A phenylalanine on a helix, surrounded by aliphatic and acidic side chains, marks the binding site on our target, the acyl carrier protein AcpXL from Alphaproteobacteria. The binder is a nanobody, numbered sequentially rather than by an antibody scheme. Every structure and binding effect described here is computed, not measured.

Target: MENIEEKVLELVRKQTGIDPKQITPNRKFEDLNLDSVAIVELVFSLEETFDISIPFEGLDESEIKKHFYNVSSLADHIKDLLQKNA

Starting binder: QVQLAETGGGLVQPGGARTLSCAASESIFDFYAMGWYRQAPGKPRELVAEINRLGRTKYGDSLKGRFTISRDNAANTVNLQMNNLAPEDTALYYCNAITLKNLIPKHYWGQGTQVTVSS

Predicted complex (target, then binder):
């Protein structure tokens, strides 16, 4: 359970090509200027690593942005998805 | 800009099989997911099958086992194998591609190809 945040942090650092020192659990993703290709690659890496499907269809844009706010919020979202067998 | 072209529709006998193919103007790996939807007269459009870049699939309720979605990387197509077709499968079948622009899904649609199952 606690390992989820560390794995998410590792994947964000790996997939974005941004200096890993700039990526911490509380650093906002919007401040990192991620391009759309990097975001899609990150989504697939998360889905593959955790064996989950991250939902996007039918969700409010604000809800999606809350989940993708920083590493910490994304890890919380993944934890919830794993519990709901999403 | 994104263009999707369906082929393979037509008239088929009950119990028959048919393969639909969707060619994309861009690499199929540039999309978050691709798939097939269908719409019969007087009914809402419904998911038939979806496949993402990781190869994970989803099927509409009751279609599992009869319908199989796959990718053909060499042809740059996404294909739908339909088996044991029945009159209730008669519909306009649409290819669909999904991008994630700023985490917001955007759907692109083909013109559709008609599959008609008649005795």
């Amino acid at each position: 359970m606690e390992n989820i945040e560390e794995k998410v942090l590792e994947l964000v650092r790996k997939q974005t090509g941004i200096d890993p020192k700039q990526i911490t659990p509380n650093r906002k993703f919007e401040d990192l200027n991620l391009d759309s290709v990097a975001i899609v690659e990150l989504v697939f890496s998360l889905e593959e690593t955790f064996d989950i499907s991250i939902p996007f269809e039918g969700l409010d844009e604000s809800e999606i942005k809350k989940h993708f706010y920083n590493v910490s919020s994304l890890a919380d979202h993944i934890k919830d998805l794993l519990q709901k067998n999403a | 800009q994104v263009q999707l072209a369906e082929t393979g529709g037509g008239l088929v006998q009950p119990g028959g099989a048919r393969t639909l193919s969707c060619a994309a103007s861009e690499s199929i790996f540039d999309f978050y997911a691709m798939g097939w939807y269908r719409q019969a007269p007087g009914k809402p459009r419904e998911l038939v099958a979806e496949i993402n870049r990781l190869g994970r699939t989803k099927y509409g309720d009751s279609l599992k086992g009869r319908f199989t979605i796959s990718r053909d990387n060499a042809a740059n197509t996404v294909n739908l194998q339909m088996n044991n077709l029945a009159p209730e499968d008669t519909a306009l079948y649409y290819c669909n591609a999904i991008t994630l622009k700023n985490l917001i899904p955007k759907h692109y649609w083909g013109q559709g190809t008609q599959v008609t199952v008649s005795s």

That phenylalanine is the target's Phe44, and the binder's CDR1 and CDR2 loops gather around it. Each mutant is built on the reference, the best design so far, and compared with it. Mutations are always in the binder.

## Mutant 1: H107E

His107 in CDR3 lies against the target's Glu57 and hydrogen-bonds to it. The binder bearing H107E is predicted to stick worse than the reference. No reliable pose emerges, perhaps because the glutamates repel each other.

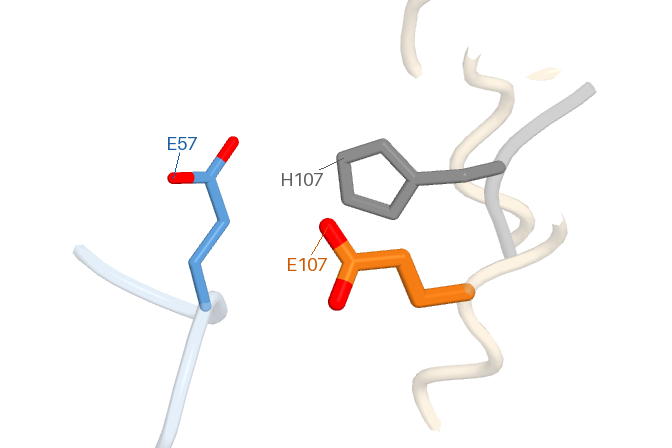
H107E beside the target's Glu57, with the old side chain gray, the new one orange and target residues blue. Dashes in these pictures mark polar contacts in a single prediction; some don't hold up in repeat predictions, and the text doesn't count them.

## Mutant 2: L103A

Leu103 in CDR3 rests on the target's Ile39 and Phe68. After L103A, the modelled interface is plausibly less stable. The pose is uncertain, but alanine is probably too short to reach this hydrophobic patch.

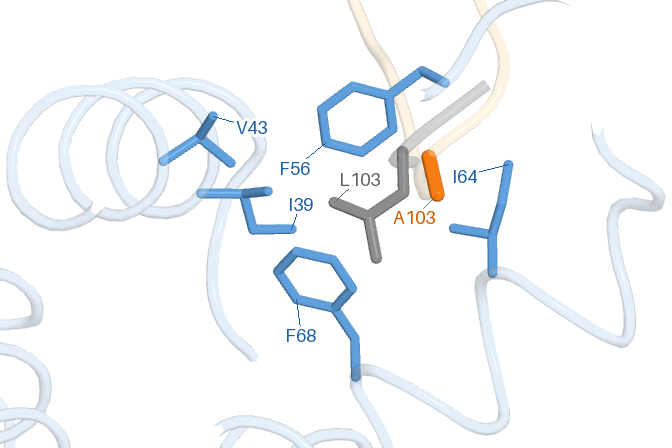
L103A laid onto the earlier design's pose, near the target's Ile39 and Phe68.

## Mutant 3: Y32L

Tyr32 in CDR1 sits against the target's Phe44 and Phe56. With Y32L, we predict looser binding. The binder cannot be placed with confidence; leucine may lack the shape that suits tyrosine to these rings.

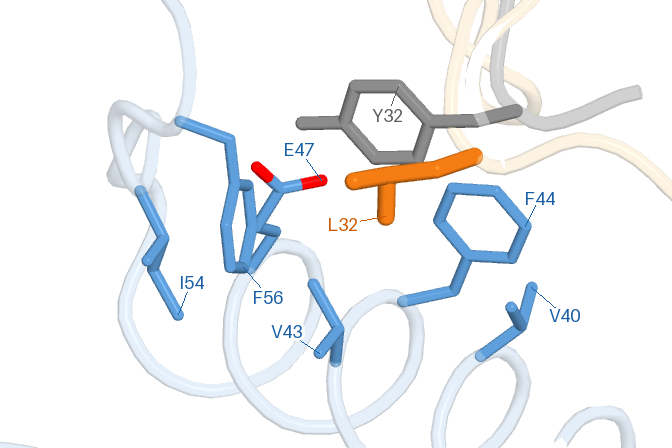
Y32L near the target's Phe44 and Phe56.

## Mutant 4: D30G

Asp30 in CDR1 has no steady target contact. D30G is predicted to leave the binder far better able to bind, and this mutant becomes the reference. Gly30 grazes the target's Val37 and Val40, and the backbone of the binder's Leu100 gains a hydrogen bond to the target's Ser36. Removing a charge near hydrophobic surface may help, as may glycine's backbone freedom.

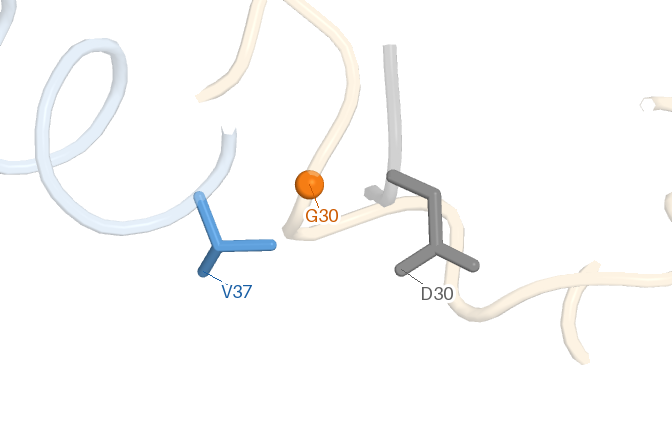
D30G near the target's Val37.

## Mutant 5: F31Y and L54N

Phe31 in CDR1 brushes the target's Val40 and Phe44, while Leu54 in CDR2 leans on its Phe44 and Glu48. The binder bearing F31Y and L54N is expected to stick far worse than the reference.

Tyr31 keeps the light contacts, but Asn54 loses Glu48. The binder's Arg56 also loses a salt bridge to the target's Glu47, and the bond to Ser36 disappears. Both mutations add polarity near Phe44, and we cannot separate their effects.

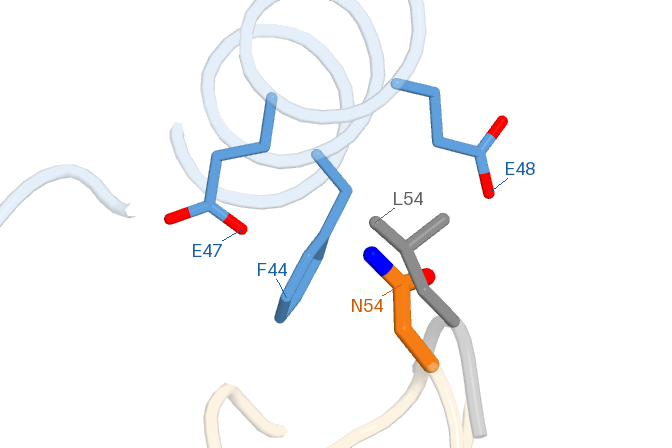
L54N near the target's Phe44, Glu47 and Glu48.

## Mutant 6: K101E and H107Y

In CDR3, Lys101 just reaches the target's Ser36, and His107 hydrogen-bonds to its Glu57. After K101E and H107Y, the computed interface is plausibly more stable, and both enter the reference.

Glu101 remains peripheral, while Tyr107 both hydrogen-bonds to Glu57 and lies against it. Elsewhere, the binder's Leu100 loses its bond to Ser36, its Pro105 leaves Glu57, and its Glu50 comes near that like charge. Tyrosine's added contact may outweigh these costs, but neither mutation is tested alone.

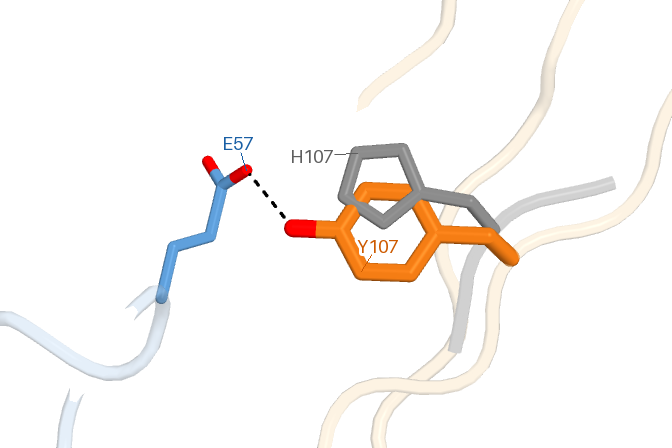
H107Y beside the target's Glu57.

## Mutant 7: R56Y

Arg56 in CDR2 forms salt bridges with the target's Glu47 and Asp51 and hydrogen-bonds to its Ile52 backbone. With R56Y, predicted binding is far looser. No dependable pose remains, probably because neutral tyrosine cannot replace a positive charge among these acids.

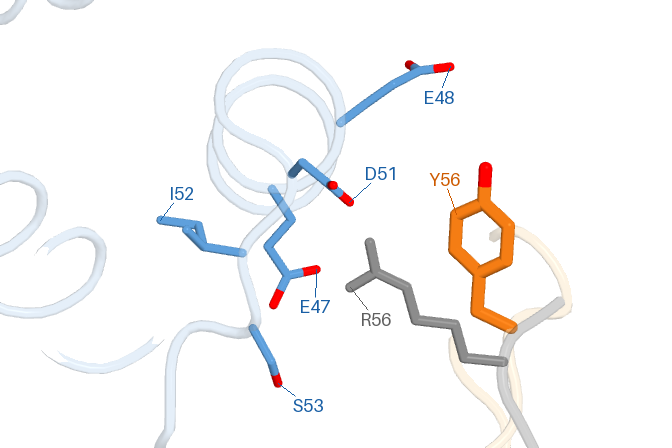
R56Y near the target's Glu47, Asp51 and Ile52.

## Mutant 8: F31R

The binder's Phe31 only skims the target's Val40 and Phe44. F31R is expected to leave the binder far less able to bind. Its placement is unresolved; a charge may sit poorly beside this nonpolar surface.

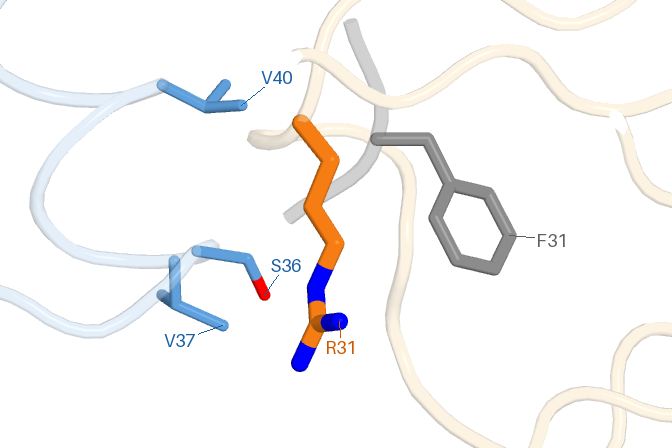
F31R laid onto the earlier design's pose, near the target's Ser36, Val37 and Val40.

## Mutant 9: R53K

Arg53 in CDR2 lies on the target's Phe44, and in the starting design also pairs with its Glu41. The binder bearing R53K is predicted to stick far worse than the reference. No convincing pose is found. Lysine keeps the charge, so arginine's flat guanidinium group, well suited to aromatic rings, may be what matters.

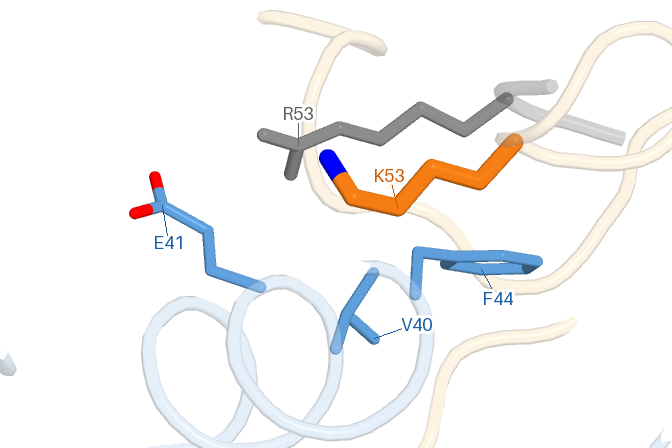
R53K near the target's Glu41 and Phe44.

## Mutant 10: Y32W

The binder's Tyr32 now contacts the target's Phe44, Phe56 and Glu57. After Y32W, the modelled interface is plausibly far less stable. Trp32 keeps both phenylalanines and adds Val40 and Val43, but leaves Glu57, and the binder's Arg56 loses its salt bridge to Asp51. Since leucine also fares worse, this spot seems to need tyrosine's particular size or its hydroxyl.

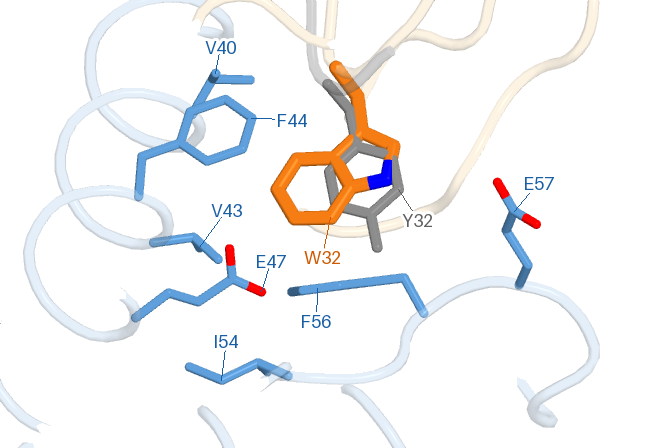
Y32W among the target's Val40, Val43, Phe44 and Phe56.

## Mutant 11: N102F

Asn102 in CDR3 lightly contacts the target's Ile39 and Lys65. With N102F, we predict looser binding. Phe102 is equally peripheral, and the binder's Leu103 loses contact with Lys65, so the ring may disturb its neighbour without burying itself.

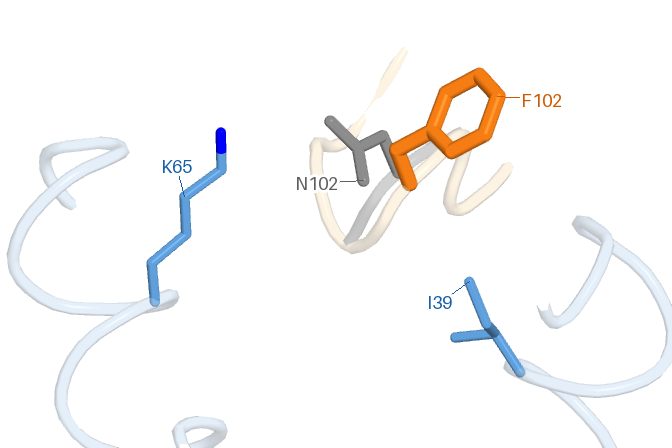
N102F near the target's Ile39 and Lys65.

## Mutant 12: L54I and I98G

The binder's Leu54 rests on the target's Phe44 and Glu48, and Ile98 in CDR3 on its Glu57. Together, L54I and I98G are predicted to leave the binder far less able to bind. The pose is doubtful. Altered branching at 54, the missing side chain at 98, or both could be responsible.

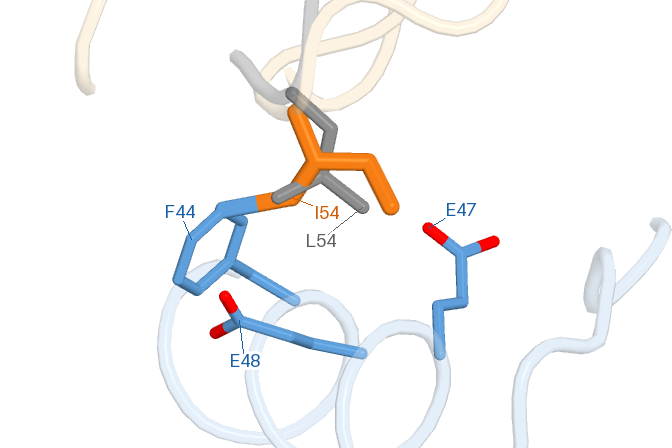
L54I near the target's Phe44, Glu47 and Glu48.

## Mutant 13: F31L

We return to the binder's Phe31, at the fringe of the target's Val40 and Phe44. The binder bearing F31L is expected to stick about as well as the reference, which stays unchanged. Leu31 makes the same glancing contacts, suggesting that hydrophobic bulk suffices without a ring.

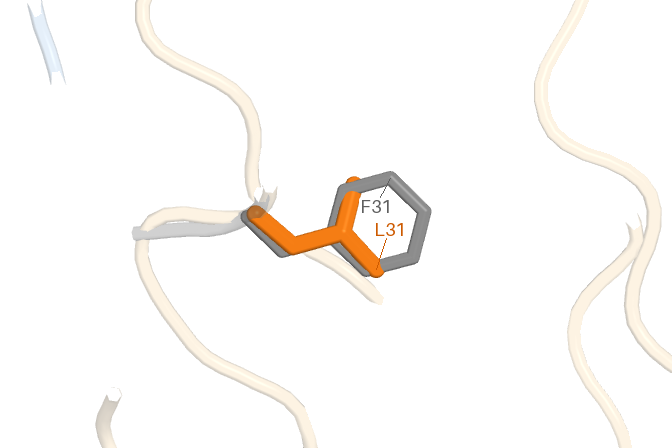
F31L, with no target residue close enough to be drawn.

## Mutant 14: N102L

The binder's Asn102 sits at the edge of the target's Ile39 and Lys65. After N102L, the computed interface is plausibly less stable. Leu102 touches the same residues just as lightly, so contacts do not explain the loss. Both leucine and phenylalanine lack asparagine's hydrogen-bonding amide, which may matter beside a lysine.

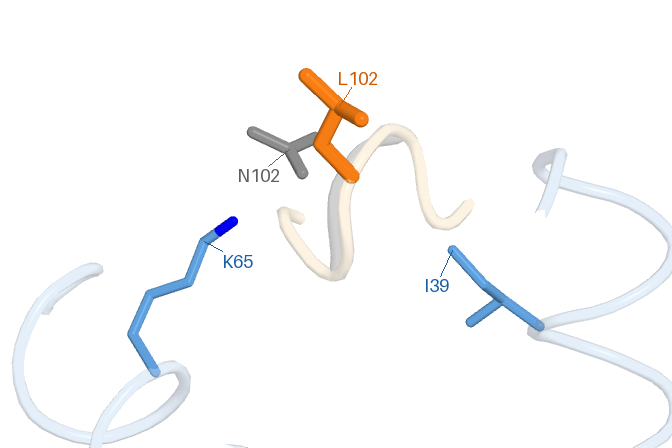
N102L near the target's Ile39 and Lys65.

## Mutant 15: L103A and Y107T

The binder's Leu103 contacts the target's Ile39, Lys65 and Phe68, while its Tyr107 bonds to Glu57. With L103A and Y107T, predicted binding is far looser, and no trustworthy pose appears. Both side chains shrink and may fall short of their partners. L103A alone is unfavorable in an earlier background, but threonine's share is unknown.

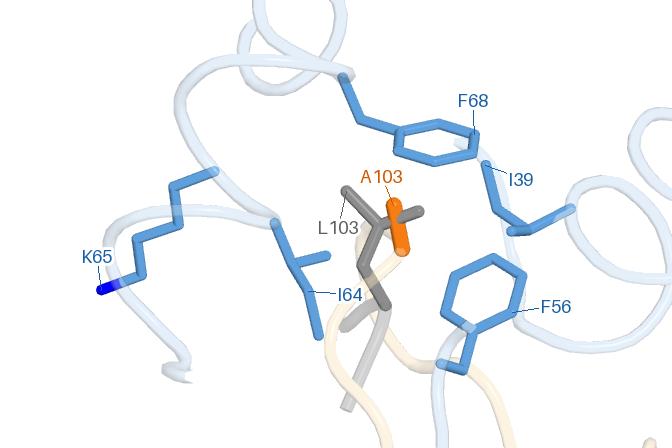
L103A near the target's Ile39, Lys65 and Phe68.

## Mutant 16: L103Y

Again we start from the binder's Leu103, against the target's Ile39, Lys65 and Phe68. L103Y is predicted to leave the binder better able to bind, and it joins the reference. Tyr103 keeps Ile39 and Phe68 and trades Lys65 for the target's Phe29, while the binder's Ile104 gains contact with Ile64. Alanine, leucine and tyrosine together suggest a hydrophobic pocket that rewards fuller occupancy.

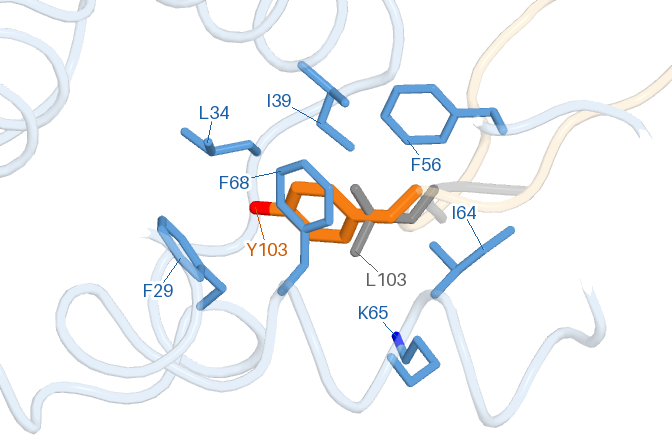
L103Y among the target's Phe29, Ile39, Ile64 and Phe68.

## Mutant 17: I98R

The binder's Ile98 lies against the target's Glu57. The binder bearing I98R is expected to stick far worse than the reference. The pose is unreliable. Although the charges are complementary, arginine may not fit where the compact isoleucine supports the loop.

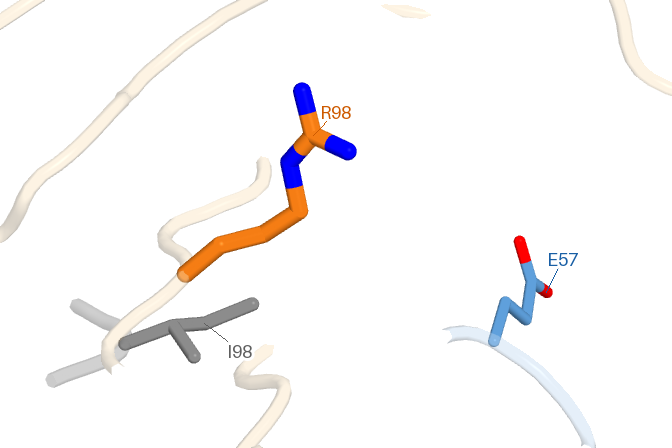
I98R beside the target's Glu57.

## Mutant 18: F31G

The binder's Phe31 still makes only faint contact with the target's Val40 and Phe44. After F31G, the modelled interface is plausibly far less stable. Gly31 stays marginally in touch and the binder's Leu100 regains its bond to Ser36, but its Tyr32 loses a hydrogen bond to the target's Ile54 backbone. Since leucine is tolerated and arginine is not, hydrophobic bulk here may hold CDR1 in shape.

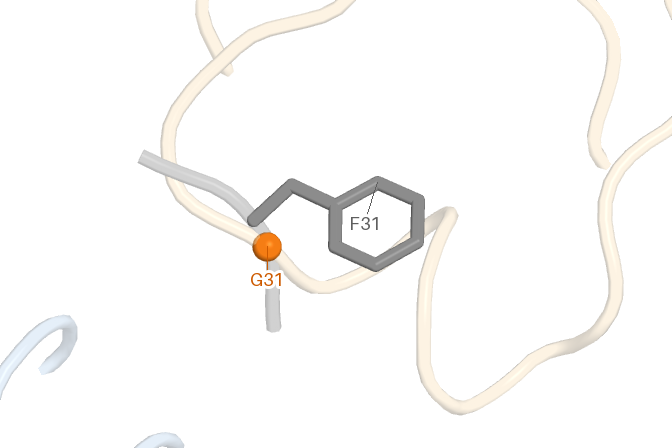
F31G, with no target residue near enough to be shown.

## Mutant 19: G30I and L100V

The binder's Gly30 grazes the target's Ser36, Val37 and Val40, and Leu100 in CDR3 covers its Ile39, Val40 and Phe56. With G30I and L100V, we predict far looser binding. No firm pose results. Isoleucine may crowd the helix, or valine may fall short of it; this mutant cannot tell us which.

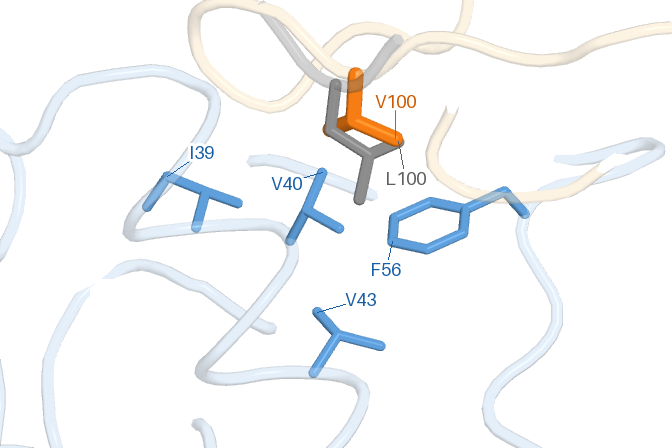
L100V near the target's Ile39, Val40 and Phe56.

## What the target wants

The best design is mutant 16, carrying D30G, K101E, L103Y and H107Y. It has a confidently modelled interface and is predicted to bind far better than the starting binder.

Final binder: QVQLAETGGGLVQPGGARTLSCAASESIFGFYAMGWYRQAPGKPRELVAEINRLGRTKYGDSLKGRFTISRDNAANTVNLQMNNLAPEDTALYYCNAITLENYIPKYYWGQGTQVTVSS

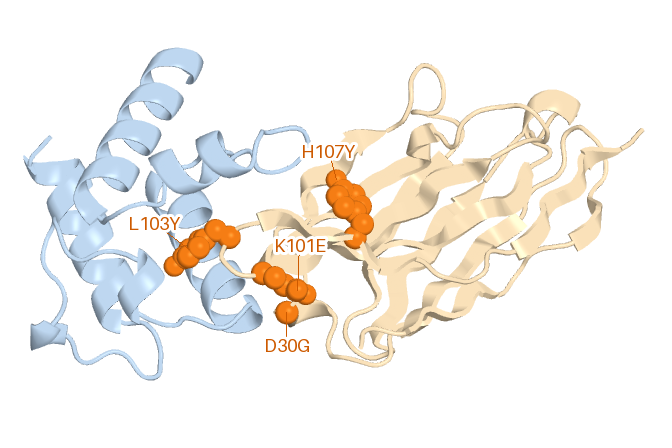
The final complex, with the target pale blue, the binder pale orange and side chains that differ from the start as orange spheres.

The predictions favor close-fitting cover for the target's hydrophobic surface. The binder's Tyr32, Arg53 and Leu54 surround Phe44, its Leu100 spans Ile39, Val40 and Phe56, and an aromatic side chain at 103 reaches Phe29 and Phe68. Glycine suits binder position 30, and phenylalanine or leucine suits 31.

At the polar rim, they favor the binder's Arg56 against the target's Glu47 and Asp51, Ile98 and Tyr107 against Glu57, and Asn102, which hydrogen-bonds to Lys65 in the final model. Evidence for positions 54, 100 and 101, and for tyrosine at 107, comes from paired mutations and is weaker.

The predictions argue against an acid at binder position 107, alanine at 103, large hydrophobic groups at 102, arginine at 31 or 98, and glycine at 31. Even conservative swaps at 32 and 53 fare badly, so neither matching charge nor added contact guarantees better predicted binding.